# Mutational analysis of a minibinder against a Metabacillus replication protein

A helical tryptophan is the most distinctive residue of the target site, which combines aromatic and lysine side chains with a neighbouring strand. The target is a replication protein from Metabacillus, or possibly one domain of it. All structures and binding outcomes reported here come from computation, and none has been measured.

Target sequence: MAKFKMVNTGFWRDPVVQEMAWEEKYFYLYLLTNPHATTDGSYQVSIEQISQKTRLSIEEVQALISRFSEHYQLISYNYETCEINVKKQGAYLQD

Starting minibinder, 64 residues: SNPASSVKLTLIGDWIIIIPEPGSPLSDEEQFARALKKMAKHPDEILSALEKNGTLEVPVEADQ

In silico complex, binder last:
């Protein structure tokens, strides 16, 4: 089977992750396991695409992007180019 | 309800492998999303079951 996803058990032990609400954990897992996620951590995705795929509202996705970029400092997002960068993801991804 | 719509989780080393059911009425992507959501909502229960049994079938049907 070529279609499966992997999540490292260390994700659940990270104290930053343990402080996240379940929606934040879900959002972060989505970013880390999205099929467009690359090893360099950059890919293009619109707010509307994230909202559709996660079933979160546009407002919720915008709040999560803000929280992950400003508070957690785990992502950056460029609204002009629709480019996301997911930082420091090697600890939770397959090498 | 009946477990016709379940996603299999398997713990191998430090990795949880999420395997969609091939005959499911849900797409693989829908099965992944629902499995990730359940893991995010109930991490202690799911991790405990995986550590004990090595595998777990997680029901992922939408409420009807």
């Amino acid at each position: 089977m070529a279609k499966f996803k992997m999540v490292n058990t260390g994700f659940w032990r990270d104290p930053v992750v343990q402080e996240m609400a379940w929606e934040e954990k879900y959002f972060y897992l989505y970013l880390l396991t999205n099929p467009h996620a690359t090893t360099d951590g950059s890919y293009q995705v619109s707010i509307e695409q994230i909202s559709q795929k996660t079933r979160l509202s546009i407002e919720e996705v915008q709040a999560l992007i803000s929280r992950f970029s400003e508070h957690y400092q785990l992502i950056s997002y460029n609204y002009e180019t629709c480019e996301i960068n997911v930082k420091k993801q090697g600890a939770y991804l397959q090498d | 309800s009946n477990p016709a719509s379940s996603v299999k989780l398997t713990l191998i080393g430090d990795w949880i492998i999420i395997i969609p059911e091939p005959g499911s009425p849900l797409s693989d992507e829908e099965q992944f999303a629902r499995a990730l959501k359940k893991m995010a909502k109930h991490p202690d229960e799911i991790l405990s079951a995986l550590e004990k049994n090595g595998t777990l079938e997680v029901p992922v049907e939408a409420d009807q």

The binder's second strand pairs with the target backbone at Lys5 and Val7, and the preceding loop bonds to target Thr9. Its first helix lies against target Trp12, Trp22, Lys25, Tyr26 and Leu29, and forms salt bridges with Lys53 and Arg55. Each variant mutates the incumbent, the best binder so far, and is compared with it.

## 1. Leu11 to Ser

Leu11, in the binder's first strand, only grazes target Thr9. Replacing it with serine is predicted to be harmless, and the incumbent stays. Ser11 has no steady target contact, and binder Trp15 loses its packing with target Tyr92. Both contacts appear peripheral.

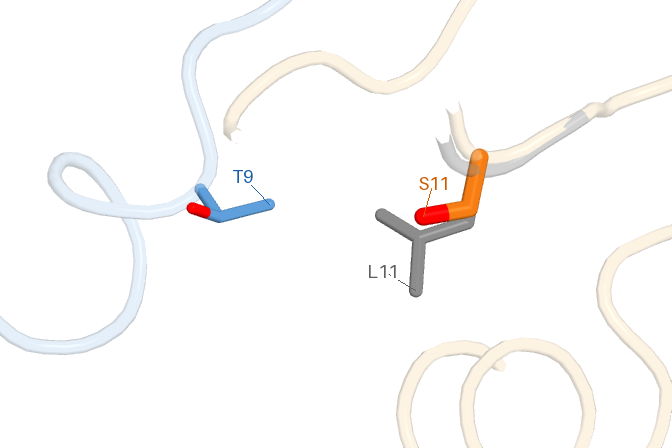
Leu11 to Ser beside target Thr9, with the old side chain gray, the new one orange and target residues blue. These views use one predicted model apiece and draw its polar contacts as dashes; only those that persist from model to model count as bonds in the text.

## 2. Ile16 to Val and Ile18 to Gln

In the pairing strand, Ile16 packs against target Thr9 and Ile18 against Lys5. The variant comes out behind in the prediction and is dropped. Both backbone hydrogen bonds survive, but both side-chain contacts disappear, and the binder's helix loses contact with target Phe4 and Arg55. Strand pairing probably benefits from nonpolar packing alongside it, although the two effects are not separated here.

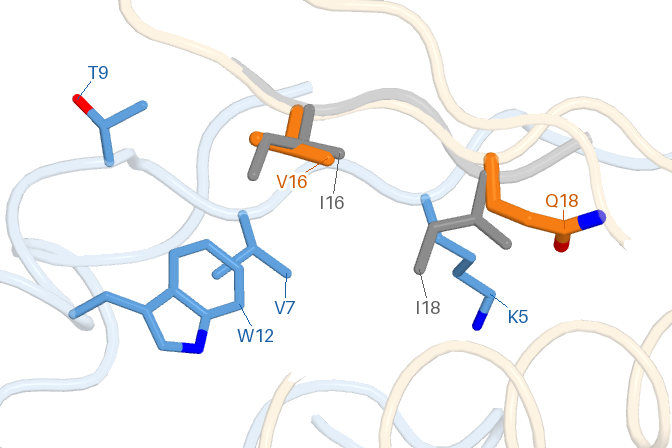
Ile16 to Val and Ile18 to Gln, with target Lys5, Val7, Thr9 and Trp12.

## 3. Ile18 to Met and Lys41 to Arg

Strand residue Ile18 rests on target Lys5, and helical Lys41 on target Trp22. Predicted binding is essentially unchanged, so the incumbent remains. Met18 and Arg41 reproduce the old contacts, plausibly because methionine is still nonpolar and arginine, like lysine, can lay a long, positively charged side chain against an aromatic ring.

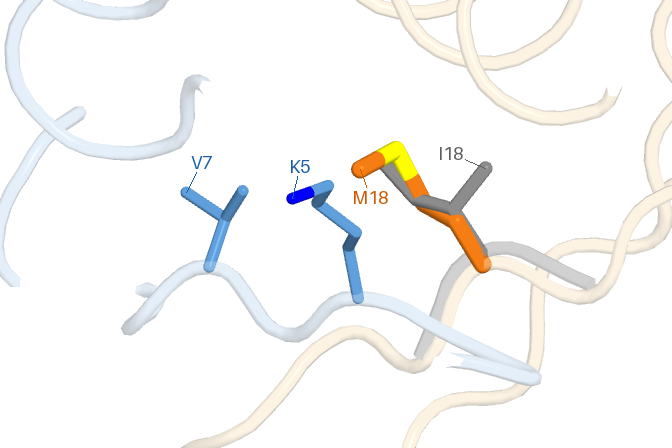
Ile18 to Met, with target Lys5 and Val7.

## 4. Glu30 to Ala and Ala40 to Arg

On the binder's helix, Glu30 forms a salt bridge with target Arg55, while Ala40 sits against target Lys25 and Tyr26. Together the mutations are predicted to impair binding severely and are discarded. The complex cannot be modelled reliably, so the new contacts are unknown. Arginine may crowd the alanine's space and repel Lys25, but removing the Glu30 charge could also contribute.

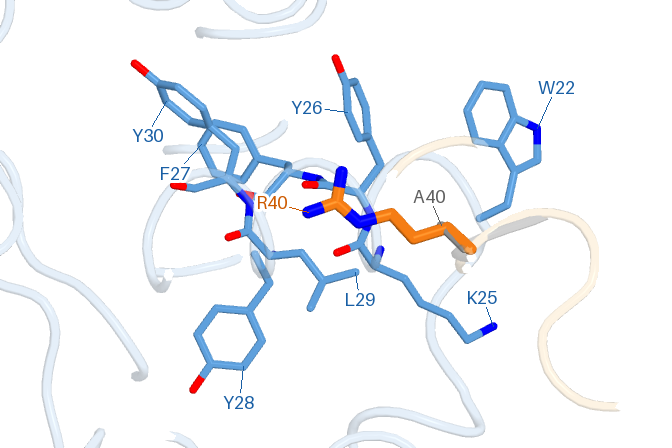
Ala40 to Arg laid onto the earlier design's pose, with target Trp22 and Lys25 through Tyr30.

## 5. Glu29 to Arg and Lys41 to Arg

Helical Glu29 pairs with the positive charge of target Lys53, and Lys41 lies on target Trp22. This variant is expected to be a weaker binder and is not kept. Arg41 retains its contact, Arg29 finds no steady partner, and binder Leu47 leaves target Trp12. Since Arg41 was tolerated in variant 3, the likelier cause is the positive charge introduced near Lys53.

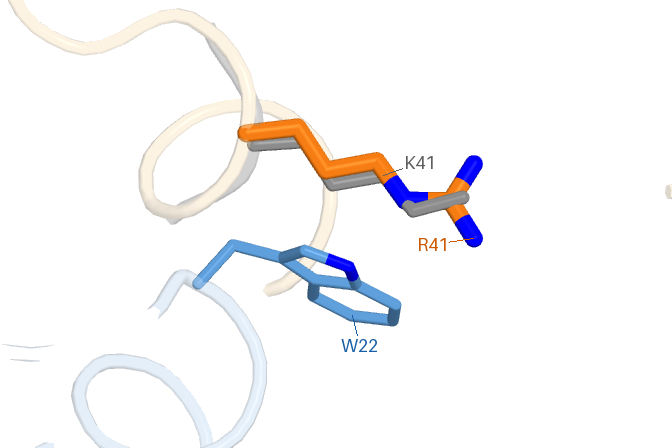
Lys41 to Arg beside target Trp22.

## 6. Ile19 to Glu and Glu29 to Thr

Ile19, in the pairing strand, brushes target Phe4, and Glu29 supplies the salt bridge to target Lys53. The variant comes out level in the prediction, leaving the incumbent in place. Glu19 lightly touches target Lys3 and Phe4, and Thr29 makes only slight contact with Lys53. The salt bridge thus seems dispensable, which suggests that charge reversal matters more than charge loss at position 29.

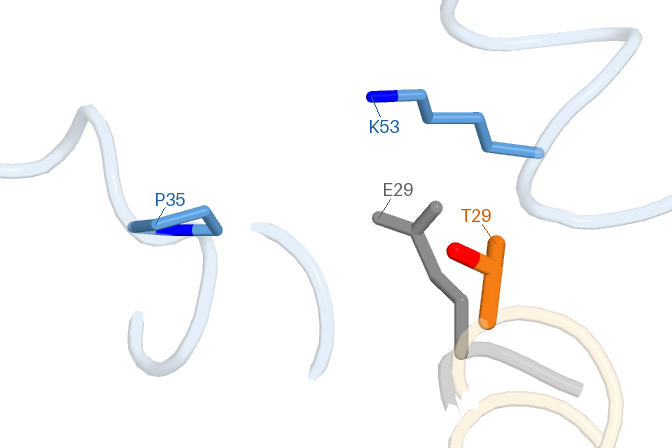
Glu29 to Thr, with target Pro35 and Lys53.

## 7. Leu36 to Gln and Ala40 to Phe

Leu36 packs against target Tyr26 and Leu29, and Ala40, one helical turn later, against Lys25 and Tyr26. The pair is predicted to be very harmful and is rejected. No dependable binding arrangement emerges. A polar amide probably suits the nonpolar patch poorly, and a phenyl ring may not fit where a methyl group did; either could be responsible.

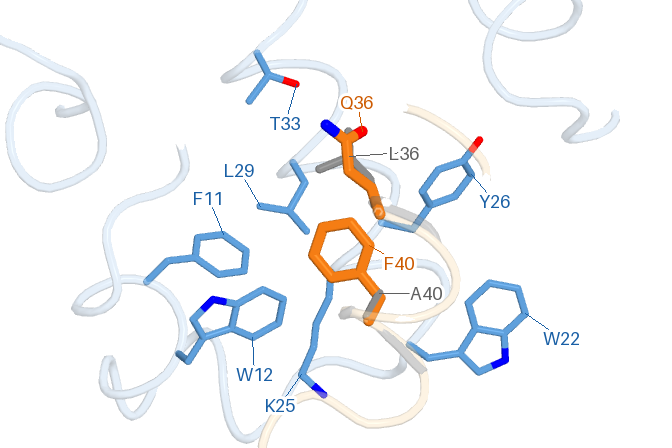
Leu36 to Gln and Ala40 to Phe laid onto the earlier design's pose, with target residues including Trp12, Trp22, Lys25, Tyr26 and Leu29.

## 8. Ile18 to Val and Ala40 to Gly

Ile18 contacts target Lys5 from the strand, and Ala40 contacts Lys25 and Tyr26 from the helix. Shortening both is predicted to impair binding, so the incumbent holds. Val18 preserves its hydrogen bond and packing, whereas Gly40 merely skims target Trp22, Lys25 and Leu29. The missing methyl group and glycine's low helix propensity are plausible causes, though a cost from valine is not excluded.

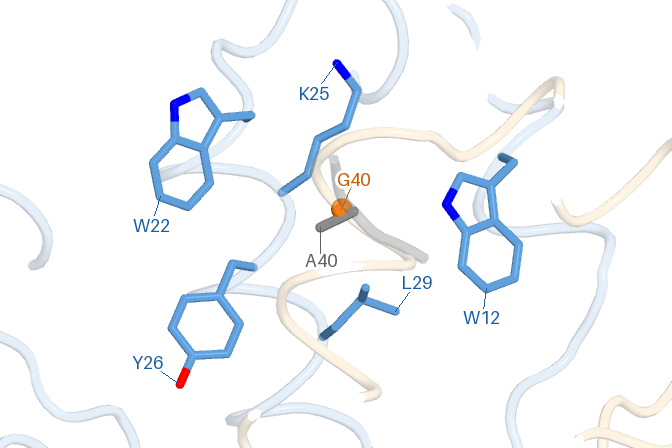
Ala40 to Gly, with target Trp12, Trp22, Lys25, Tyr26 and Leu29.

## 9. Asp28 to Gln

Asp28, early in the binder's helix, has a marginal contact with target Lys3. The prediction shows no appreciable change in binding, and the mutation is not adopted. Gln28 brushes target Ala2 and Lys3, so the negative charge apparently adds little at this edge of the site.

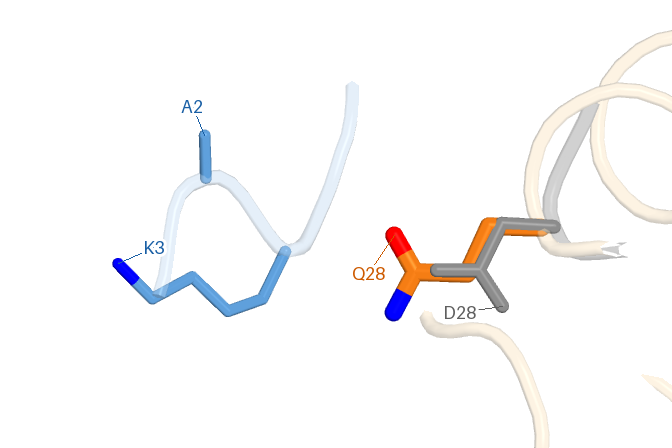
Asp28 to Gln, with target Ala2 and Lys3.

## 10. Trp15 to Thr and Asp63 to Asn

Trp15, in the pairing strand, spreads over target Met6, Val7, Asn8, Tyr92, Leu93 and Gln94, while loop residue Asp63 has no lasting target contact. These mutations are predicted to be harmless, and the incumbent is unchanged. Thr15 packs only on Met6, and Asn63 remains uninvolved. Binder Ile17 loses target Met6, while binder Glu51 gains a salt bridge to target Arg13. The tryptophan's broad contact may be worth little, or the new bridge may offset its loss.

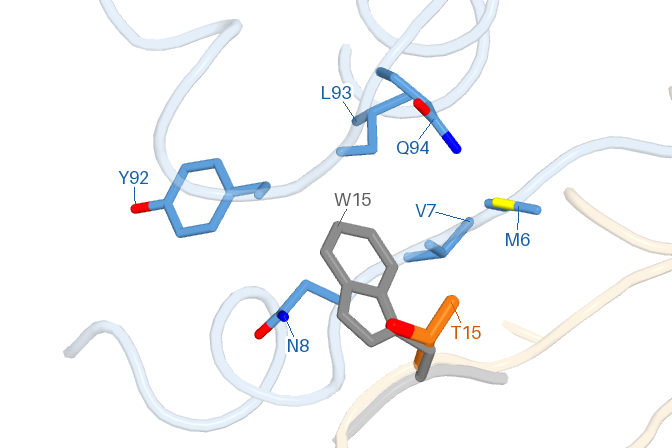
Trp15 to Thr, with target Met6, Val7, Asn8, Tyr92, Leu93 and Gln94.

## 11. Trp15 to Thr and Ala40 to Trp

Trp15 covers the target strand and residues near the target's C terminus, and Ala40 faces target Lys25 and Tyr26. The variant falls far behind in the prediction and is discarded. Trp40 contacts target Phe11, Trp12, Val17, Gln18, Trp22 and Lys25 but not Tyr26, and binder Ile17 and Ile18 lose packing on target Met6 and Lys5. Because Thr15 was tolerated in variant 10, the bulky Trp40 is the probable cause, seemingly displacing the binder despite its many contacts.

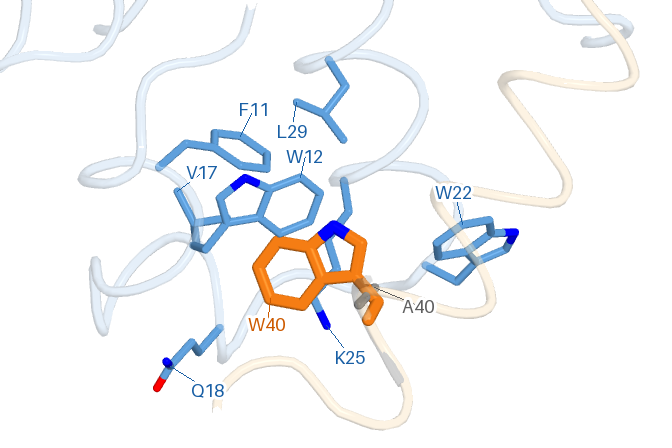
Ala40 to Trp with the old binder laid onto the new pose, showing target Phe11, Trp12, Val17, Gln18, Trp22, Lys25 and Leu29.

## 12. Ala33 to Met and Met39 to Leu

Within the helix, Ala33 scarcely reaches target Tyr26, and Met39 packs on target Trp12. The combination is predicted to improve binding and becomes the incumbent. Met33 extends to target Tyr26, Tyr30, Lys53 and Thr54, Leu39 keeps the Trp12 contact, and binder Trp15 releases target Tyr92, Leu93 and Gln94. A flexible, nonpolar methionine filling unused space is a plausible explanation, although neither mutation is tested alone.

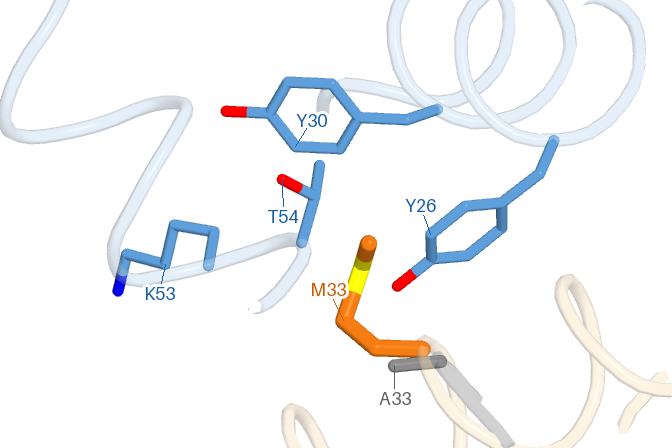
Ala33 to Met, with target Tyr26, Tyr30, Lys53 and Thr54.

## 13. Ala40 to Asn

In the new incumbent, Ala40 still sits against target Lys25 and Tyr26. With asparagine there, the design is expected to be a weaker binder and is set aside. Asn40 hydrogen-bonds to Lys25 and packs on it and on target Trp12 and Trp22. However, binder Met33 loses target Tyr30 and Thr54, and the Glu29 bridge to target Lys53 breaks. Even modest added bulk apparently shifts the helix, at a cost the hydrogen bond does not repay.

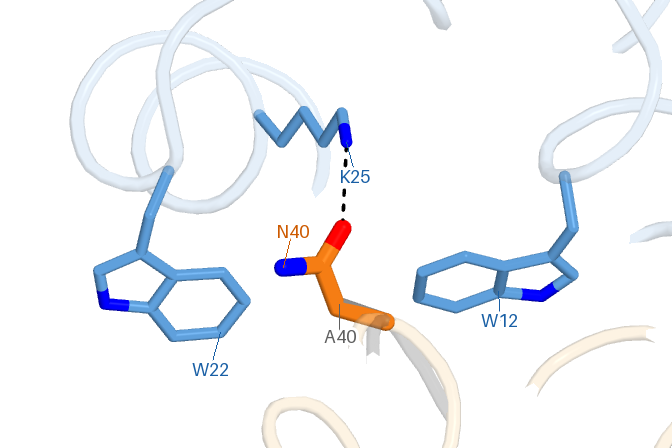
Ala40 to Asn with the old binder laid onto the new pose, showing target Trp12, Trp22 and Lys25.

## 14. Pro43 to Gly

Pro43, in the binder's helix, packs against target Trp12. The glycine variant comes out ahead in the prediction and is carried forward as the incumbent. Gly43 hardly touches Trp12, while binder Leu47 gains packing on target Thr9. Removing the rigid proline may let the helix settle differently, but the contacts alone do not explain the gain, since the Leu47 contact also appeared in variant 13.

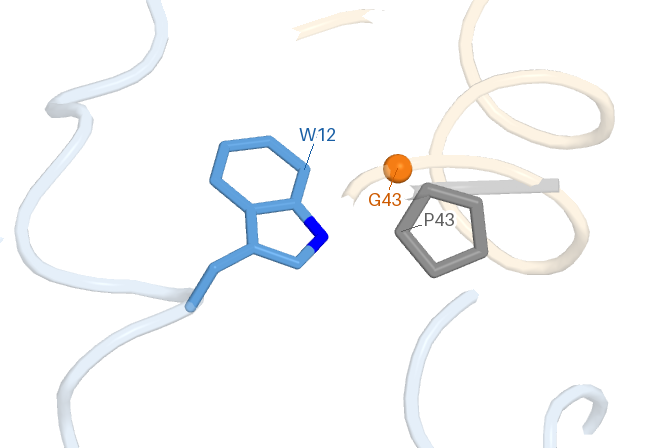
Pro43 to Gly beside target Trp12.

## 15. Leu36 to Phe and Leu39 to Arg

Helical Leu36 rests on target Tyr26 and Leu29, and Leu39 on target Trp12. The variant is expected to be a much weaker binder and is rejected. Its position on the target is too uncertain to assign contacts. Phenylalanine may be too large for the leucine's space, and arginine may bring a charge into a nonpolar region, but their shares cannot be distinguished.

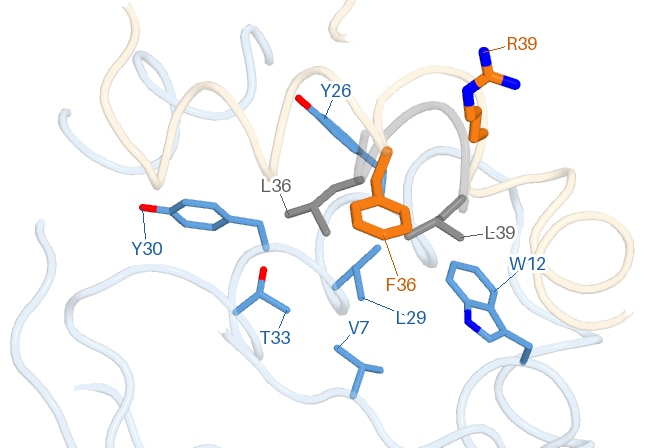
Leu36 to Phe and Leu39 to Arg, with target Val7, Trp12, Tyr26, Leu29, Tyr30 and Thr33.

## 16. Ile16 to Val and Leu39 to Met

Strand residue Ile16 now packs on target Thr9 and Trp12, and helical Leu39 on Trp12. The mutations are predicted to be neutral, so the incumbent stands. Val16 keeps Trp12 and the backbone bond to target Val7 but loses Thr9, while Met39 contacts Val7 and Trp12. This tolerance points toward Gln18 as the liability in variant 2 and Met33 as the gain in variant 12, though the backgrounds differ.

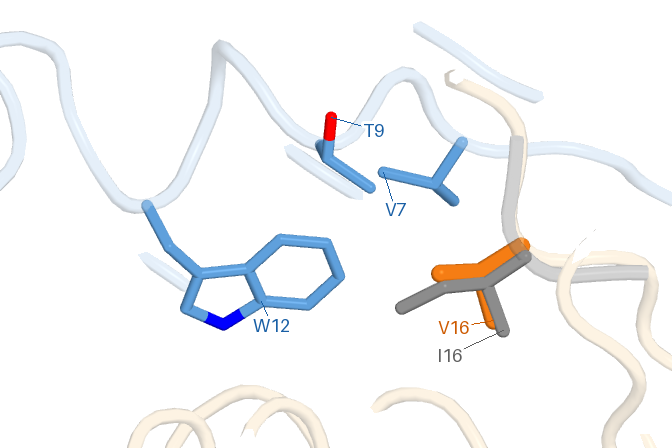
Ile16 to Val, with target Val7, Thr9 and Trp12.

## Final design and site preferences

The best design overall is variant 14, which carries Ala33 to Met, Met39 to Leu and Pro43 to Gly. It is predicted to bind far better than the starting design, and its interface is modelled with confidence.

Final sequence: SNPASSVKLTLIGDWIIIIPEPGSPLSDEEQFMRALKKLAKHGDEILSALEKNGTLEVPVEADQ

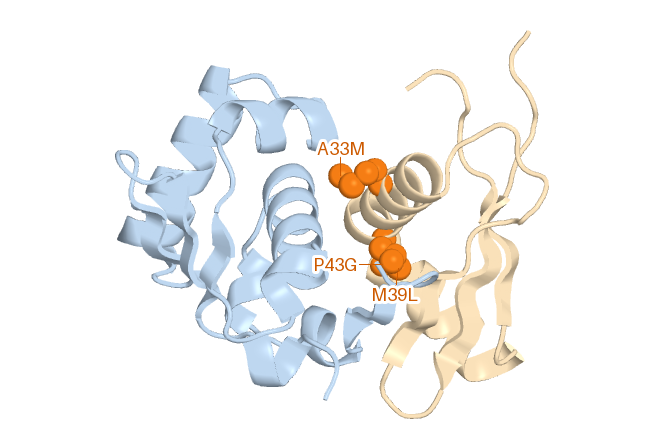
The final complex, with the target pale blue, the binder pale orange and side chains that differ from the start as orange spheres.

The predictions favor a binder whose backbone pairs with target Lys5, Val7 and Thr9 through positions 18, 16 and 14, with nonpolar side chains at 16 and 18. On the helix, they favor methionine at 33 reaching target Tyr26 and Tyr30, leucine at 36 against Tyr26 and Leu29, leucine or methionine at 39 against Trp12, and glycine over proline at 43. Lysine or arginine at 41 suits target Trp22, while positions 11, 15, 19 and 28 appear permissive.

Position 40, facing target Trp22, Lys25 and Tyr26, appears to need alanine: every variant that changes it comes out behind in the prediction, although only asparagine is tested alone. The predictions also caution, on evidence from paired mutations, against glutamine at 18, a polar or bulkier residue at 36, and arginine at 29 or 39. Overall, they favor nonpolar side chains sized to the available space over added bulk.